Student: The target is a gammaproteobacterial periplasmic protein annotated as containing a protein prenylyltransferase domain. The site lies on its helices, and the binder is a nanobody.

Target: MNYNKGKKDDAAYYFASVVKNYPKSPKAADAMYKVGVIMQDKGDTAKAKAVYQQVINKYPGTDGAKQAQKRLNAM

Starting nanobody: EVQLLESGGGEVQPGGSLRLSCAASGFTISRAQLSWYRQAPGKQREWVSVIFAADFIVYAESVKGRFTISRDNAKNTLYLQMSSLRAEDTAVYYCTSDFVPRSFPSGGKKYWGQGTLVTVKP

How do they meet?

Tutor: Numbering sequentially along each chain, binder F52, F56 and V58 in CDR2 cover a hydrophobic patch including target M32, V35 and V51. Binder D98 and K110 form salt bridges with target K47 and D44, respectively. All structures and outcomes here are computed, not measured.

Student: What does F99W do in CDR3?

Tutor: Predicted binding is essentially unchanged, so F99 stays. Either ring rests against target D9. Binder R102 gains a salt bridge to target D10, but some packing on target M39 and K47 is lost.

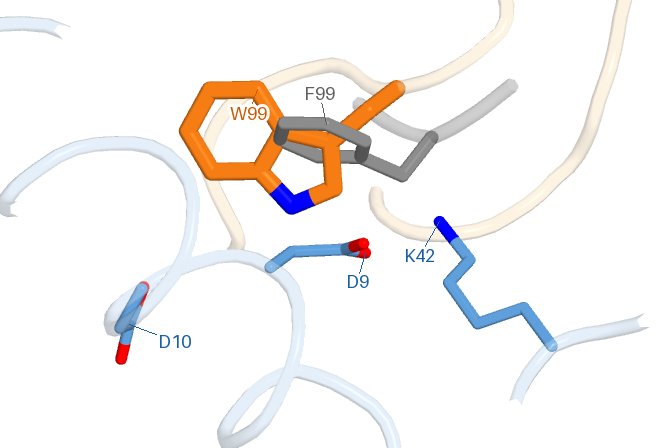
F99W beside target D9, D10 and K42, with the old side chain gray, the new one orange and target residues blue. These views use one predicted model apiece and draw its polar contacts as dashes; a bond that most other predictions lack is treated as absent in the text.

Student: And I57L in CDR2?

Tutor: The predicted effect is neutral, and it is not kept. Both isomers only graze target Q54, so their shape probably matters little.

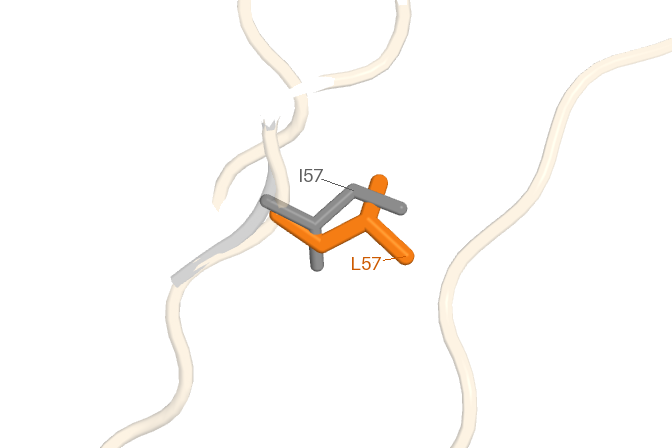
The binder's I57L substitution.

Student: What about R31T in CDR1?

Tutor: This mutant is predicted to bind about as well, and R31 stays. Threonine gives up arginine's packing against target Y13, while binder F52 picks up target A16.

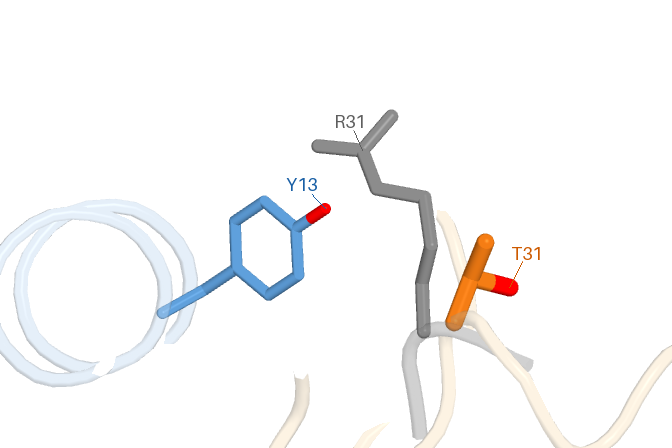
R31T with target Y13.

Student: How does G108D in CDR3 fare?

Tutor: Predicted binding holds level, so glycine remains. It only skims target D9, whereas aspartate puts a like charge nearby, and binder K110 loses its salt bridge. The contacts don't explain why this is tolerated.

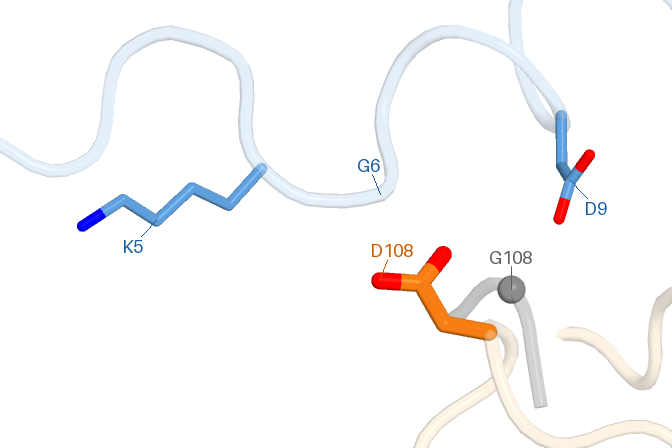
G108D with target K5, G6 and D9.

Student: What happens with I57T?

Tutor: It is predicted to bind better and becomes the working design. A glancing contact with target Q54 becomes a backbone hydrogen bond, while binder R31 and Y37 gain hydrogen bonds to target Y13 and K47. The smaller, polar threonine may help indirectly, by letting the binder settle.

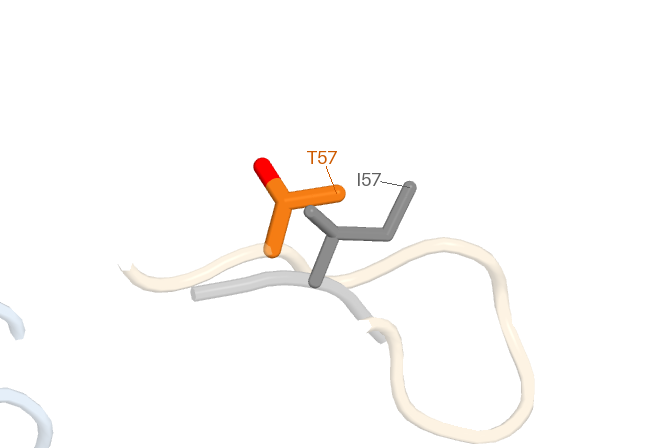
The binder's I57T substitution.

Student: And G107P in CDR3?

Tutor: No real change in binding is predicted, and it is set aside. Glycine brushes target N2 and K5, while the more rigid proline finds no lasting partner.

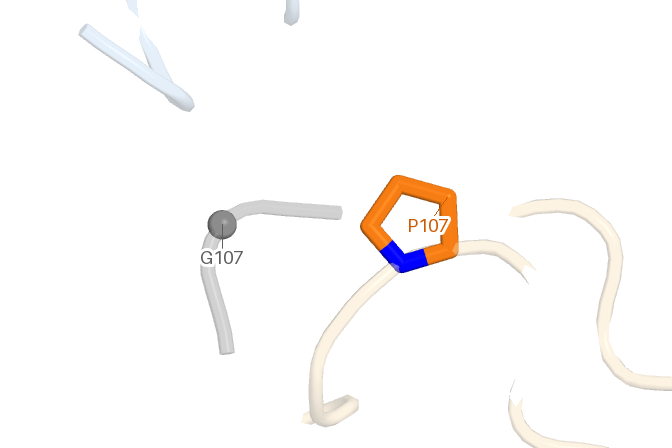
G107P, with the old binder overlaid on the new pose.

Student: What about F56I together with F99Y?

Tutor: Their predicted effect is neutral, so neither is kept. Binder I56 retains target M32 and adds V19. Binder Y99 retains target D9, adds Y13 and hydrogen-bonds to D10. Binder R31 loses its hydrogen bond, so gains and losses may cancel.

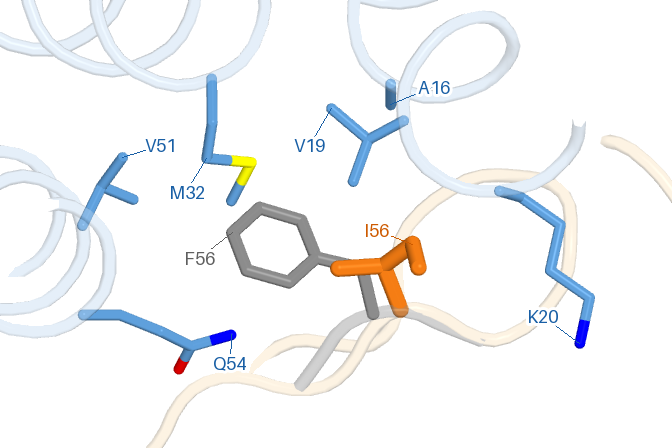
F56I with target residues including V19, M32 and V51.

Student: What does A54D do in CDR2?

Tutor: The mutant is predicted to bind more weakly, so alanine stays. Aspartate keeps the contact with target K20 and adds V19, but forms no salt bridge. Drawing a carboxylate out of water beside valine may be the cost.

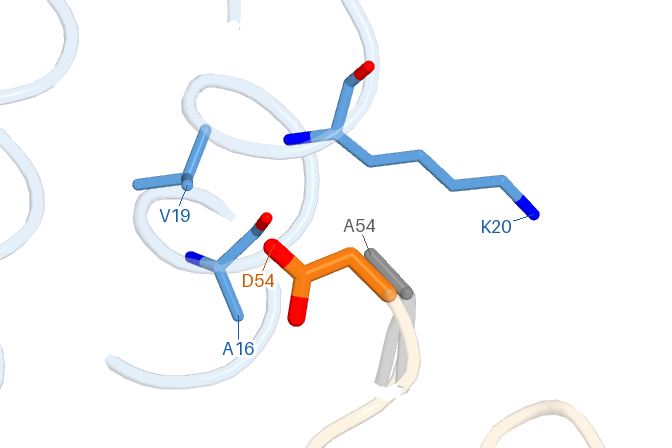
A54D with target A16, V19 and K20.

Student: And F56G?

Tutor: The predicted effect is strongly negative, and F56 stays. Its packing against target M32 disappears, and binder V58 loses target V51. Glycine probably leaves the hydrophobic patch uncovered and loosens the loop.

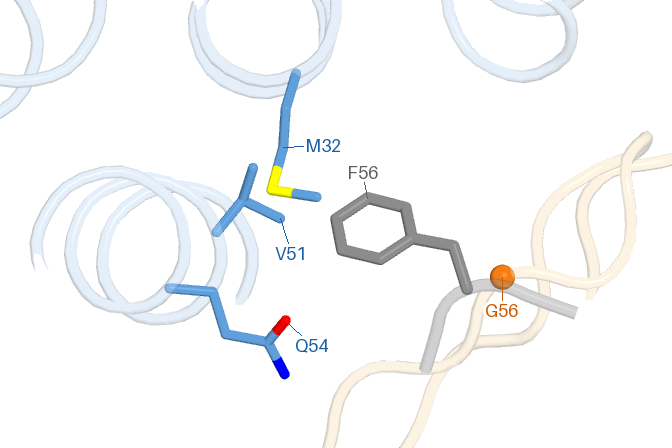
F56G with target M32, V51 and Q54.

Student: How about Q33I in CDR1?

Tutor: This mutant is predicted to bind more tightly, and Q33I joins the working design. Glutamine only grazes target M39 and K47, whereas isoleucine, in a shifted pose, sits against target A16 and V35. Binder F52 also reaches target M32. A nonpolar side chain seems better matched to this surface.

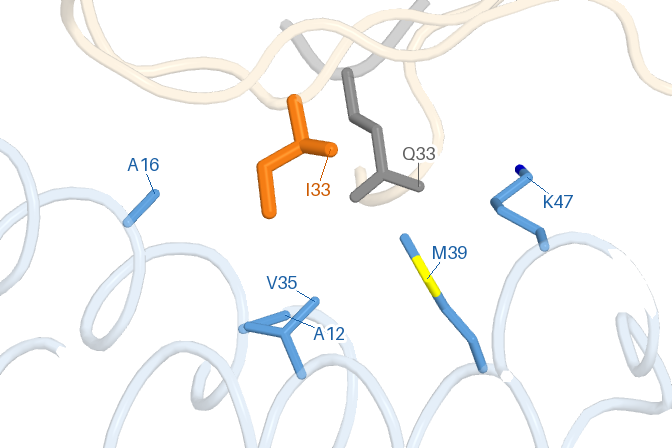
Q33I with target A12, A16, V35, M39 and K47.

Student: What comes of F56Y with V100R?

Tutor: Together they are predicted to bind far worse, and both are dropped. Binder Y56 keeps target V19 and K58 but loses M32 and Y59. Binder R100 only skims target D9 and Y13, without valine's backbone hydrogen bond to D9. The added hydroxyl, the bulky arginine or both could be responsible.

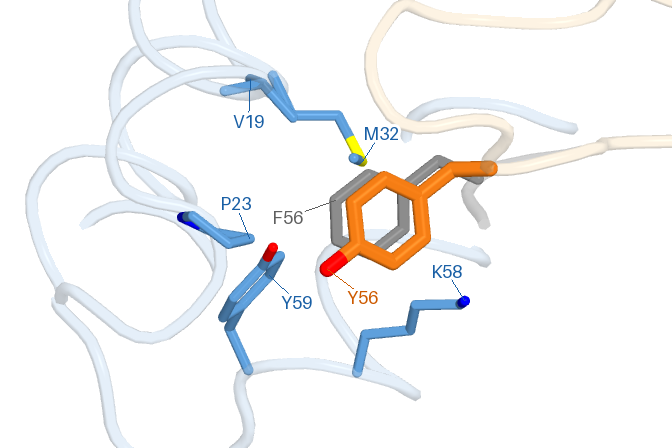
F56Y with target V19, P23, M32, K58 and Y59.

Student: And R102G in CDR3?

Tutor: Much weaker binding is predicted, so arginine stays. In the working design it lies along target G6, K7 and D10, making a salt bridge and a backbone hydrogen bond with D10. Glycine keeps none of this, which suggests that arginine anchors the loop in this pose.

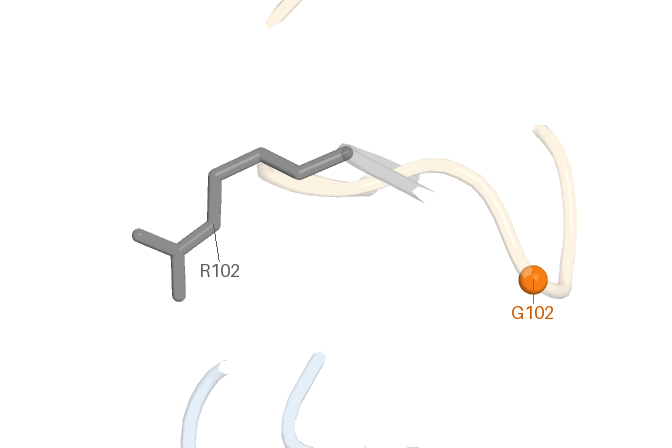
R102G, with the old binder overlaid on the new pose.

Student: What does A53G do in CDR2?

Tutor: The predicted effect is positive, and it is carried forward. Alanine leans on target K20, while glycine only brushes target A16, V19 and K20. Neighbouring binder F52 gains target A16, so removing the methyl group may let that ring settle closer.

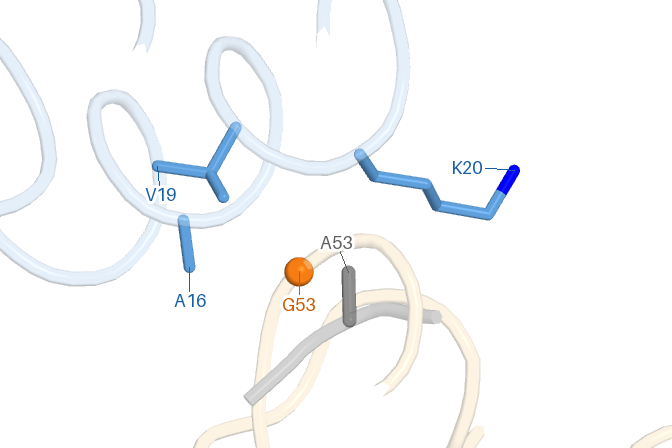
A53G with target A16, V19 and K20.

Student: What about I33E?

Tutor: It is predicted to bind much more weakly, so I33 remains. The pose shifts, and packing against target A12, A16 and V35 gives way to salt bridges with target K42 and K47. Glutamate also lies near acidic target D9 and D44. Repulsion and lost hydrophobic contact plausibly outweigh the new bridges.

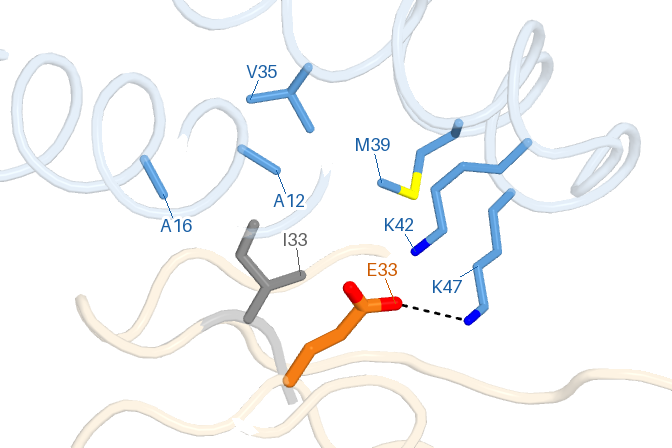
I33E with target residues including A16, V35, K42 and K47.

Student: And S30N in CDR1 combined with F52I?

Tutor: The pair is predicted to bind better, and both enter the working design. Binder position 30 trades a faint contact with target K20 for one with Y13. Binder I52 rests on target A12 and A16, where phenylalanine covers A16, M32 and V35. The pose shifts, moving binder I33 onto target D9 and M39, and binder S35 hydrogen-bonds to target K47. The smaller hydrophobe may allow this seating, but neither substitution is tested alone.

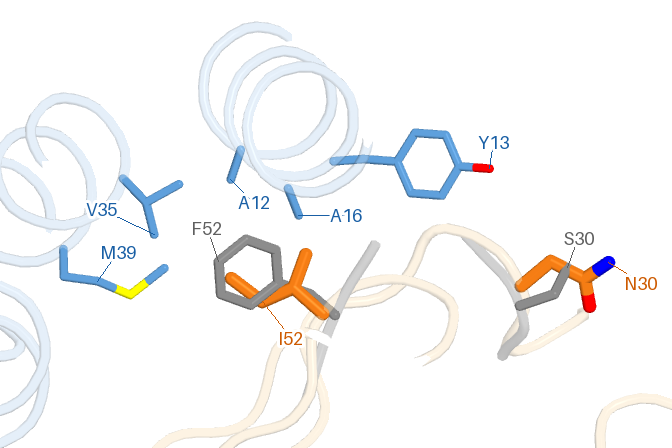
F52I and S30N with target residues including A12, Y13 and A16, the old binder overlaid on the new pose.

Student: How does V58Y fare?

Tutor: Its predicted effect is strongly negative, so valine stays. Tyrosine keeps target A50 and V51 and adds M32 and Q54, but the pose moves. Binder D55 loses its salt bridge to target K20, and binder F56 loses target V35. The ring may be too large for this spot.

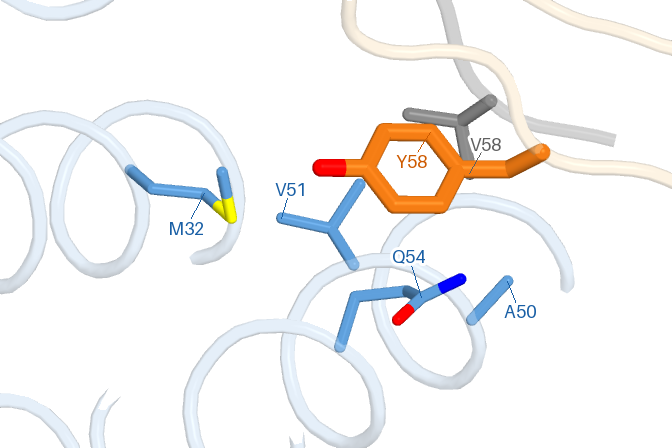
V58Y with target M32, A50, V51 and Q54.

Student: What about K110T in CDR3?

Tutor: This mutant is predicted to bind worse and is not kept. A hydrogen bond to target K42 replaces the salt bridge to target D44. Although lysine's like-charge approach to target K47 goes too, the pose shifts and binder D55 loses its bridge. Lysine may help hold this orientation.

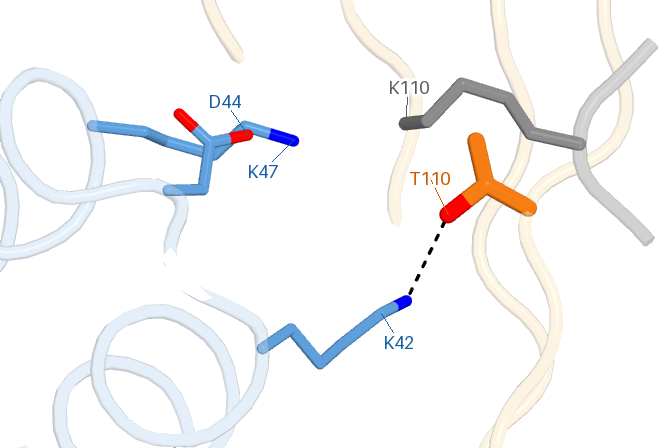
K110T with target K42, D44 and K47.

Student: And I52F with T57I?

Tutor: Weaker binding is predicted, so the working design stands. Binder F52 leaves target A12 and regains M32 and V35, while the shifted pose takes binder I33 off target D9 and M39. Binder I57 keeps the backbone hydrogen bond to target Q54, so that bond does not require threonine. The two reversions' effects cannot be separated.

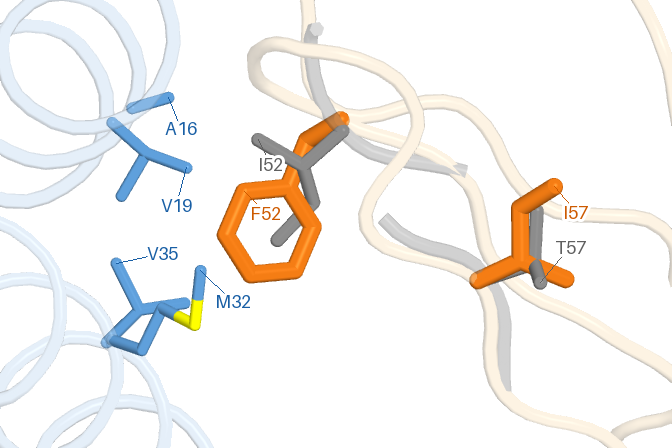
I52F and T57I with target A16, V19, M32 and V35, the old binder overlaid on the new pose.

Student: Which design is best overall?

Tutor: The one carrying S30N, Q33I, F52I, A53G and I57T. It is predicted to bind far better than the start, with a confidently modelled interface.

Final nanobody: EVQLLESGGGEVQPGGSLRLSCAASGFTINRAILSWYRQAPGKQREWVSVIIGADFTVYAESVKGRFTISRDNAKNTLYLQMSSLRAEDTAVYYCTSDFVPRSFPSGGKKYWGQGTLVTVKP

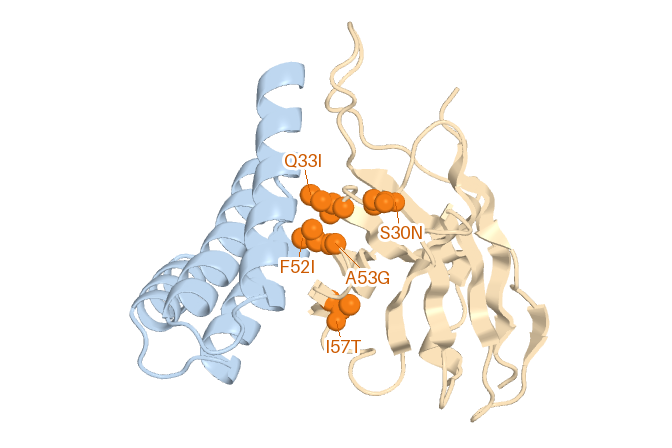
The final complex, with the target pale blue, the binder pale orange and side chains that differ from the start as orange spheres.

Student: So what does this target want from a binder?

Tutor: The predictions favor hydrophobic side chains of fitting size across its helices. Binder I33 meets target M39, I52 meets target A12 and A16, F56 covers target A16, V19, M32 and V35, and V58 fits against target A50 and V51. Glycine at binder position 53 and threonine at 57 appear to help these settle.

Around that core, the modelled interface pairs charges: binder D55 with target K20, binder D98 with target K42 and K47, and binder K110 with target D44. Binder framework residues Y37 and W47 also lie against target K47. Arginine at binder position 102 is favored in an earlier pose, though it is not among the final contacts.

On the binder, the predictions argue against acidic residues at 33 or 54, glycine at 56, tyrosine at 58 and threonine at 110. An extra contact or salt bridge is not expected to help when it costs the hydrophobic fit.